# Fitting a nanobody to a hemerythrin-like protein

An arginine stands beside a pair of aspartates on the helical surface of a bacterial hemerythrin-like metal-binding protein. Next to this knot of charge lies a greasy patch of methionine and isoleucine. That surface is our target, and the binder is a nanobody.

Target sequence: MSSKLNLIGFTEEYLLDIPEIDEQHKRFFDLLAKIGDAAPDLYKVLDDDEVDAVVDVLDELRDYAMLHFRTEEAYMREVDYPGIAKQKSEHNRFMTDVIRMEAEFMNGSAIPAIKIRNFMHDWYREHILELDKPFSLFYKEKTG

Starting nanobody: EVQLVESGGGLVQAGGSLRLSCVASGITLSSSRMAWYRQPPGNERDWVATIYGDITVSADSVKGRFTVSRDNAKNTLYLQMNSLEPEDTATYYCWDRDNRIWGQGTLVTVSS

This is the structural model for those sequences.
Amino acid sequence: MSSKLNLIGFTEEYLLDIPEIDEQHKRFFDLLAKIGDAAPDLYKVLDDDEVDAVVDVLDELRDYAMLHFRTEEAYMREVDYPGIAKQKSEHNRFMTDVIRMEAEFMNGSAIPAIKIRNFMHDWYREHILELDKPFSLFYKEKTG
Amino acid sequence: EVQLVESGGGLVQAGGSLRLSCVASGITLSSSRMAWYRQPPGNERDWVATIYGDITVSADSVKGRFTVSRDNAKNTLYLQMNSLEPEDTATYYCWDRDNRIWGQGTLVTVSS
Repeated sequence: MSSKLNLIGFTEEYLLDIPEIDEQHKRFFDLLAKIGDAAPDLYKVLDDDEVDAVVDVLDELRDYAMLHFRTEEAYMREVDYPGIAKQKSEHNRFMTDVIRMEAEFMNGSAIPAIKIRNFMHDWYREHILELDKPFSLFYKEKTG
Repeated sequence: EVQLVESGGGLVQAGGSLRLSCVASGITLSSSRMAWYRQPPGNERDWVATIYGDITVSADSVKGRFTVSRDNAKNTLYLQMNSLEPEDTATYYCWDRDNRIWGQGTLVTVSS
């Protein structure tokens, strides 16, 4: 079956069974869905009010991402996770990419809001499945 | 009541350096999302660099040459500009995203 079933929503395949982190992942995807509420058509060039509304949601997402990454890194430090440096590097790259894309979106760029949404969605999905899942197994083994 | 005041602009030779300052009042910079923008003569305003928490990001056109930083004790945002080129000639503005406040700008002219 297609991997397109829930392109913008949290699914059970993302569960790490670390309750605080799972709640934060769920909250992130909920916030990401709000980008669609900010403008009726994310593929079009948006007017100033629509740009402001999208940017407000992106600001909220960016703040939440930083909080979330700090939470994850704290769990990793708790168990001396050997992969923490790669996790921090990936977290920093995400933050810089989002800040750059937002700045380009705000600067009259033709970059559509849908591109930012899809970048965040795809990045989080892959990050959870490829980096967070191995961490969760290590964490359970160390704490269980 | 919220104010941002830029300073440090002026005339400089190509290859030279300048440090711009943006002093804030009525807000605490350490908790704000701050950026530098510039407006070249006859052109639209362009993003230069952003600081958020400990993270800084710069536009490709100034990457490696310009550095944004913050001194929380002085409530001041800085833009260190090195290896200046004539294309860097512009009025430079600091921007507080949270309060949606621009400074008045400071003119930088880079002569060849």

Every structure and every effect on binding here is computed, not measured. Residues are numbered sequentially along each chain, rather than by an antibody scheme.

At the start, the binder's CDR2 loop covers the target's M66, M95 and I99, while arginines from CDR1 and CDR3 pair with target aspartates. Each trial makes one or more swaps in the working design, the best so far.

## CDR2 and the hydrophobic patch

In which direction do the binder swaps T56->N and V57->I push binding? Far downward, by prediction. Binder V57 rests against the target's T96, I99 and R100, while T56 has no lasting contact. The variant cannot be placed reliably. Isoleucine may crowd a snug spot, but neither swap is tested alone.

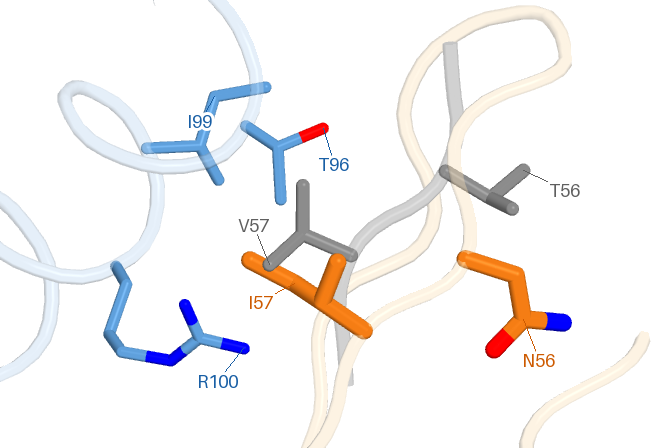
V57->I and T56->N near target T96, I99 and R100, with old side chains gray, new ones orange and target residues blue. Dashes in these pictures mark polar contacts in a single prediction; some don't hold up in repeat predictions, and the text doesn't count them.

Would you keep the Y52->W variant or drop it? Drop it; predicted binding suffers badly. Binder Y52 lies against the target's R62, M66, M95 and I99 and hydrogen-bonds to its D63. With tryptophan, no convincing arrangement emerges, perhaps because the larger ring is hard to accommodate among these particular binder neighbors.

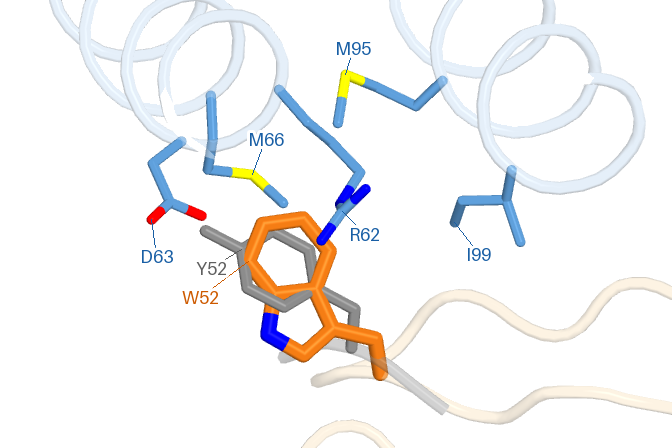
Y52->W with target R62, D63, M66, M95 and I99.

If I may ask, do T56->F, S58->A and R97->N reduce the binder's hold? Yes, the modelled hold is reduced, and the binder's placement becomes uncertain. Binder S58 bonds to target R100 through its backbone, which alanine could also do. Binder R97 forms salt bridges with target D56 and D59, so losing those is a plausible cost.

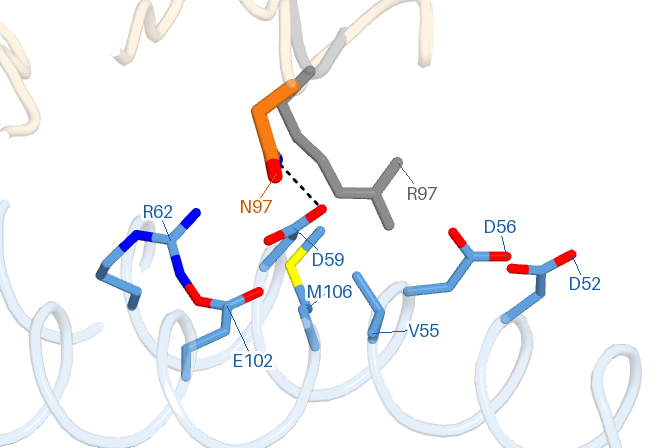
R97->N amid target residues including V55, D56 and D59.

Which way do Y52->W and I55->F move binding? Steeply downward in the prediction. Binder I55 shares the target's M95 and I99 with Y52, and enlarging both leaves no trustworthy complex. Since tryptophan alone already does badly, this says little about phenylalanine.

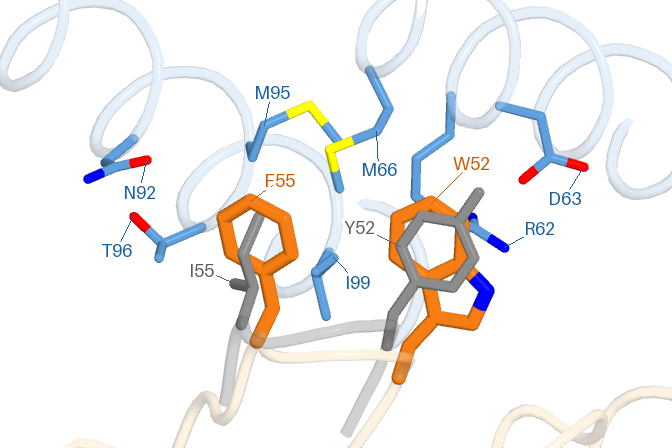
Y52->W and I55->F around target M66, N92, M95 and I99.

Would you keep or drop T50->I, Y52->K and S58->D? Drop them; computed binding falls sharply, with no dependable structure to inspect. Binder T50 touches target I99, and S58 bonds to target R100. Lysine is a natural suspect, as it replaces a well-packed ring with a positive charge near target R62.

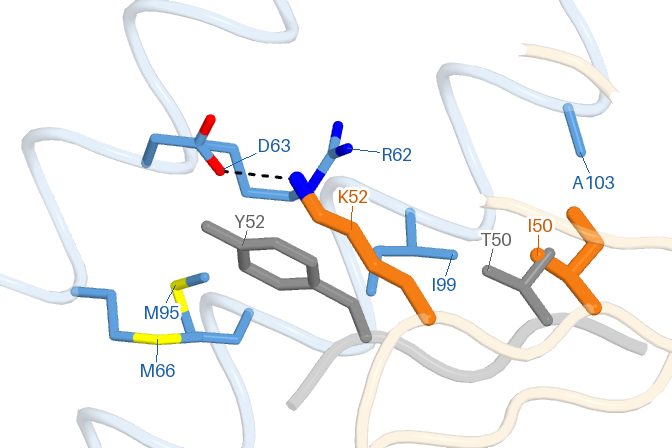
Y52->K and T50->I near target R62, D63, I99 and A103.

## Around the target's arginine

Do R33->S and T50->H loosen the hold? No, the predicted hold becomes firmer, and this is the new working design. Binder R33 pairs with target D59 and D63 but also sits near the positive R62. Serine gives up those bridges and merely brushes R62, while H50 meets target I99 as threonine did. Binder R97 gains a bridge to target E102 and contact with M106, though it now approaches R62 itself. Relieving repulsion at position 33 may help, but the swaps share the credit.

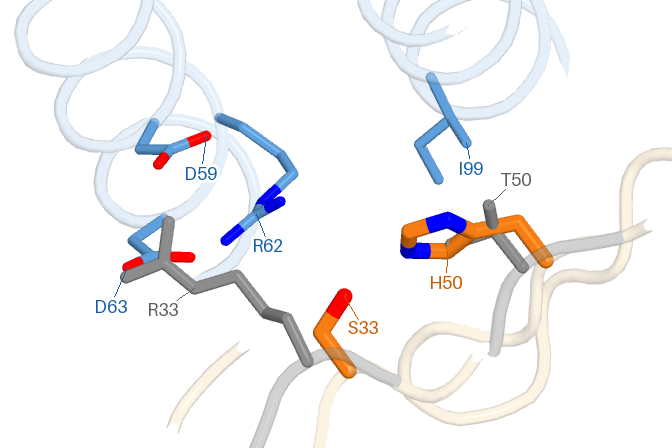
R33->S and T50->H with target D59, R62, D63 and I99.

In which direction do S33->G and Y52->G push binding? Far downward, as modelled, and the binder finds no clear seat. Its S33 has little contact to lose, but glycine at 52 removes the whole ring covering target M66, M95 and I99. Both glycines may also make their loops floppier.

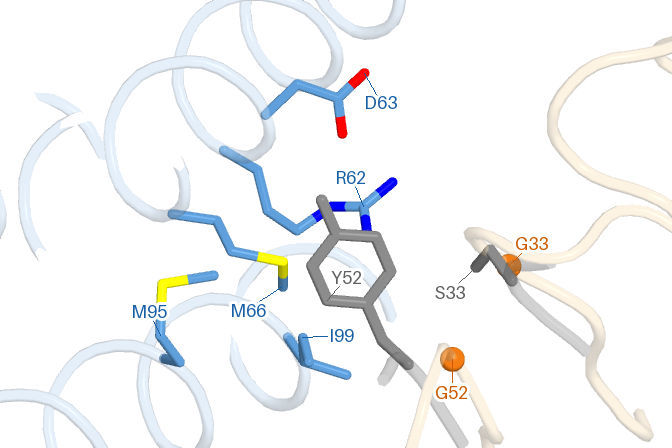
Y52->G and S33->G near target R62, M66, M95 and I99.

Is the variant with S58->G, W95->F and R97->V one to keep? No; expected binding suffers. Binder G58 preserves the backbone bond to target R100, but F95 loses a faint touch on target M106. Valine surrenders R97's bridges to target D59 and E102 and its contact with M106, only grazing R62. A new bridge from binder D98 to R62 apparently cannot compensate.

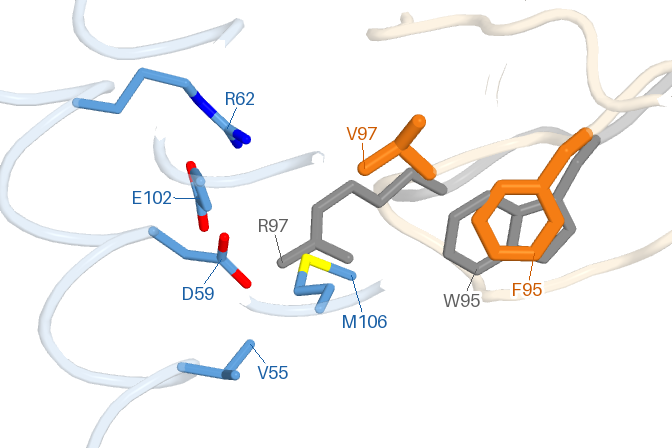
R97->V and W95->F near target D59, R62, E102 and M106.

Might Y52->F and V57->D weaken the hold? Yes, the predicted hold is greatly reduced, and the new contacts are uncertain. Phenylalanine lacks the hydroxyl that can bond to target D63. Aspartate puts a charge where valine nestles against target T96 and I99, and burying it could be costly.

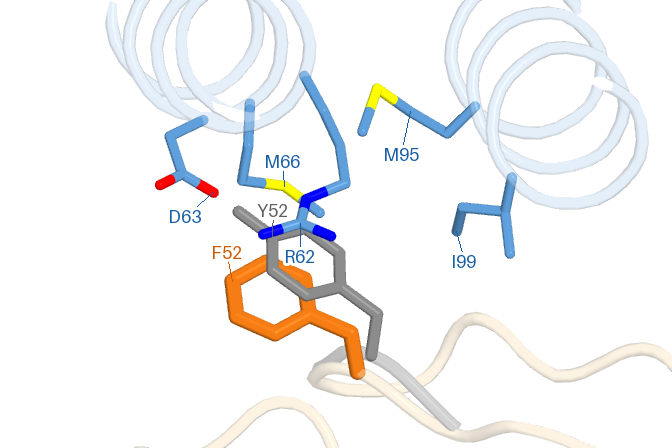
Y52->F laid onto the earlier design's pose, with target R62, D63, M66, M95 and I99.

Where does Y52->W push binding now that the binder carries S33 and H50? Nowhere much; predicted binding stays put, and tyrosine remains. Tryptophan covers the same target residues, touching D63 without the hydrogen bond. Binder W47 and W95 also settle against target N107 and M106, respectively. A previously damaging swap is tolerated in these new surroundings.

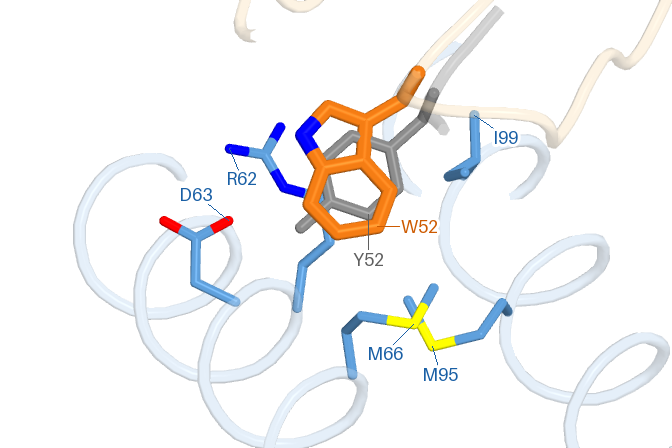
Y52->W among target R62, D63, M66, M95 and I99.

## CDR3 and the flanks of the site

Would you keep R97->H or drop it? Keep it; computed binding improves, and it joins the working design. Histidine replaces the salt bridges to target D59 and E102 with hydrogen bonds and still leans on M106. Binder D98 now pairs with target R62, and binder R100 with target D59. A compact, mostly neutral ring probably suits this spot by retaining polar contacts without repelling R62.

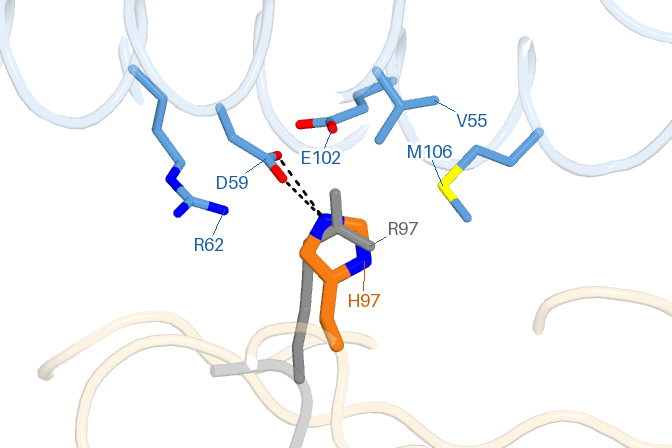
R97->H with target V55, D59, R62, E102 and M106.

May I ask whether S58->T reduces the hold? No, the modelled hold is about the same, and serine stays. By now binder S58 only skims target R100, and threonine makes no lasting contact. The bridge from binder R100 to target D59 disappears at no evident cost.

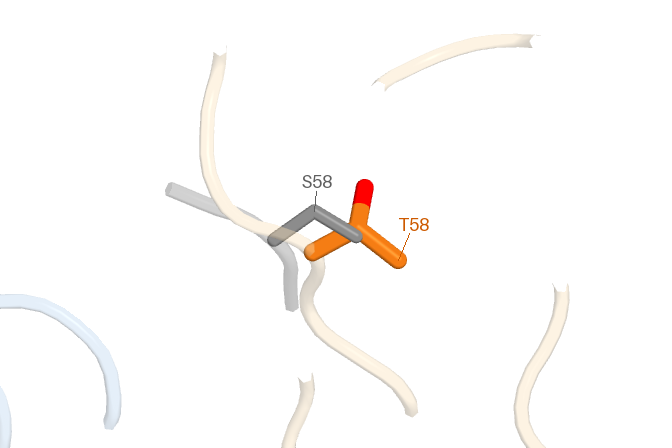
S58->T, with no target residue close enough to draw.

Which way do Y52->H, S58->Y and W95->Y send binding? Downward, by prediction. Binder H52 keeps target R62, M66 and the D63 bond but no longer reaches M95 or I99, and Y95 retreats from target M106. Binder Y58 makes a backbone bond to target R100, though binder K63 brings a like charge near that arginine. Thinner hydrophobic contact is one likely cause.

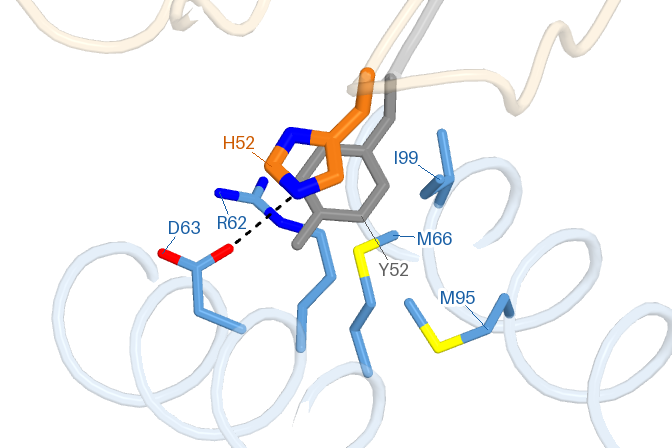
Y52->H with target R62, D63, M66, M95 and I99.

## Where the loops meet the helices

Would you keep H50->T together with Y52->W? Yes; predicted binding improves, and both enter the working design. The restored binder T50 still meets target I99, W52 spans target R62, M66, M95 and I99 without bonding to D63, and binder I55 gains target T96. The smaller threonine may leave room for the larger ring. Yet this same pairing fared badly when the binder had R33 and R97, so the wider setting matters too.

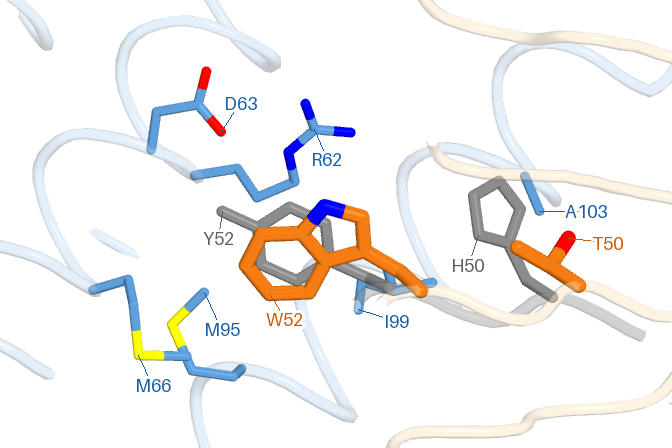
Y52->W and H50->T near target R62, M66, M95, I99 and A103.

Does T56->Q lessen the hold? No, the computed hold is essentially unaffected, so threonine stays. Neither side chain engages the target steadily, which fits the lack of change.

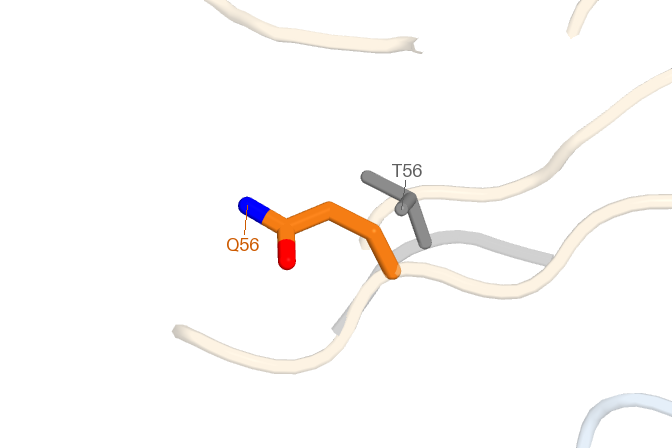
T56->Q, with no target residue near enough to show.

In which direction do S33->M, I55->F and the binder's R100->K push binding? Upward in the prediction, and all are carried forward. Binder M33 lies against target R62 without bringing a charge. F55 keeps target M95 and I99, trading T96 for M66 and N92. Binder K100 gives up the bridges to target D56 and D59, and binder D98 loses its bridge to R62. Better packing seems to outweigh these losses, though no single swap can claim the gain.

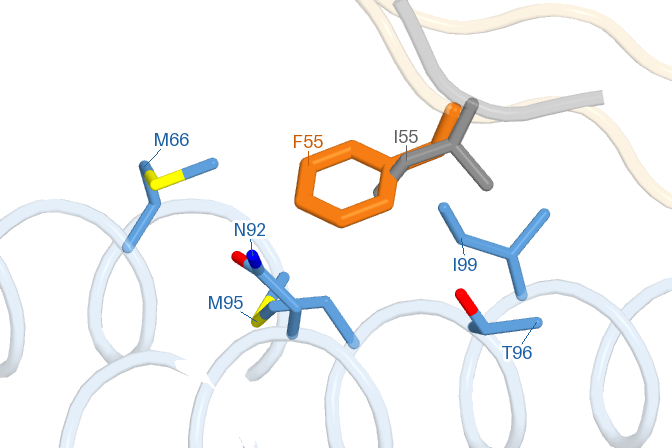
I55->F with target M66, N92, M95, T96 and I99.

Should H97->Y be kept or dropped? Dropped; expected binding suffers severely, and no reliable complex forms in the model. Binder H97 hydrogen-bonds to target D59 and fits against M106. Tyrosine's longer ring may be unable to reproduce that geometry.

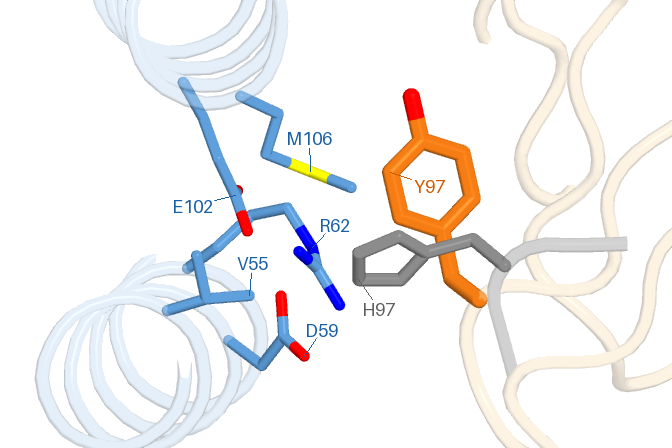
H97->Y with target V55, D59, R62, E102 and M106.

Would S31->T, D54->E and T56->M reduce the hold? No, the predicted hold hardly shifts, and the working design stands. Binder E54 just reaches target R70 and N92, while T31 and M56 have no stable partners. Binder W52 adds contact with target D63, to no clear benefit.

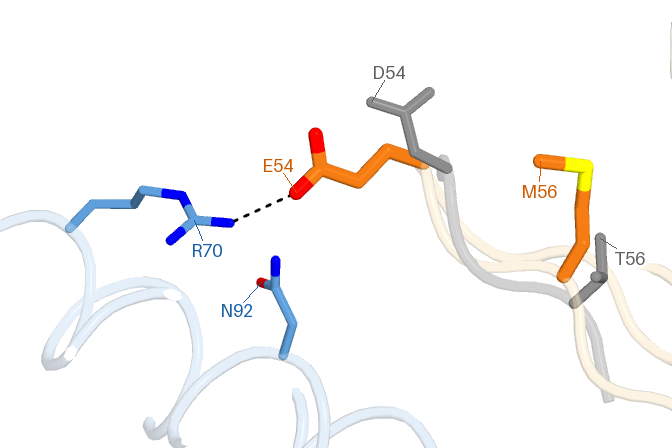
D54->E and T56->M with target R70 and N92.

## The interface as a whole

The best design carries R33->M, Y52->W, I55->F, R97->H and R100->K relative to the start. It is predicted to bind far better, and its interface is modelled with confidence.

Final nanobody: EVQLVESGGGLVQAGGSLRLSCVASGITLSSSMMAWYRQPPGNERDWVATIWGDFTVSADSVKGRFTVSRDNAKNTLYLQMNSLEPEDTATYYCWDHDNKIWGQGTLVTVSS

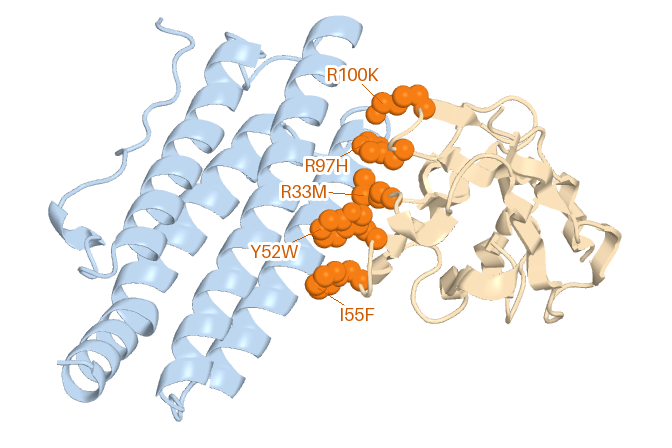
The final complex, with the target pale blue, the binder pale orange and side chains that differ from the start as orange spheres.

The predictions favor large aromatic side chains at binder positions 52 and 55 over the target's M66, M95 and I99, flanked by compact T50 and V57. Tryptophan at 52 depends on its company, and does poorly alongside the starting arginines. Near target R62, the favored residues carry little or no charge: methionine at 33 for packing, and histidine at 97 to bond with target D59 and touch M106. The framework contributes too, with binder W47 against target A103 and N107, and binder D60 paired with target R100.

Binder positions 31, 54 and 56 appear to offer little, and extra salt bridges do not guarantee better predicted binding. The clearest swap to avoid is tyrosine at 97. Small or charged residues at 52 and replacements for V57 also look unfavorable, although those appear only in combination with other swaps.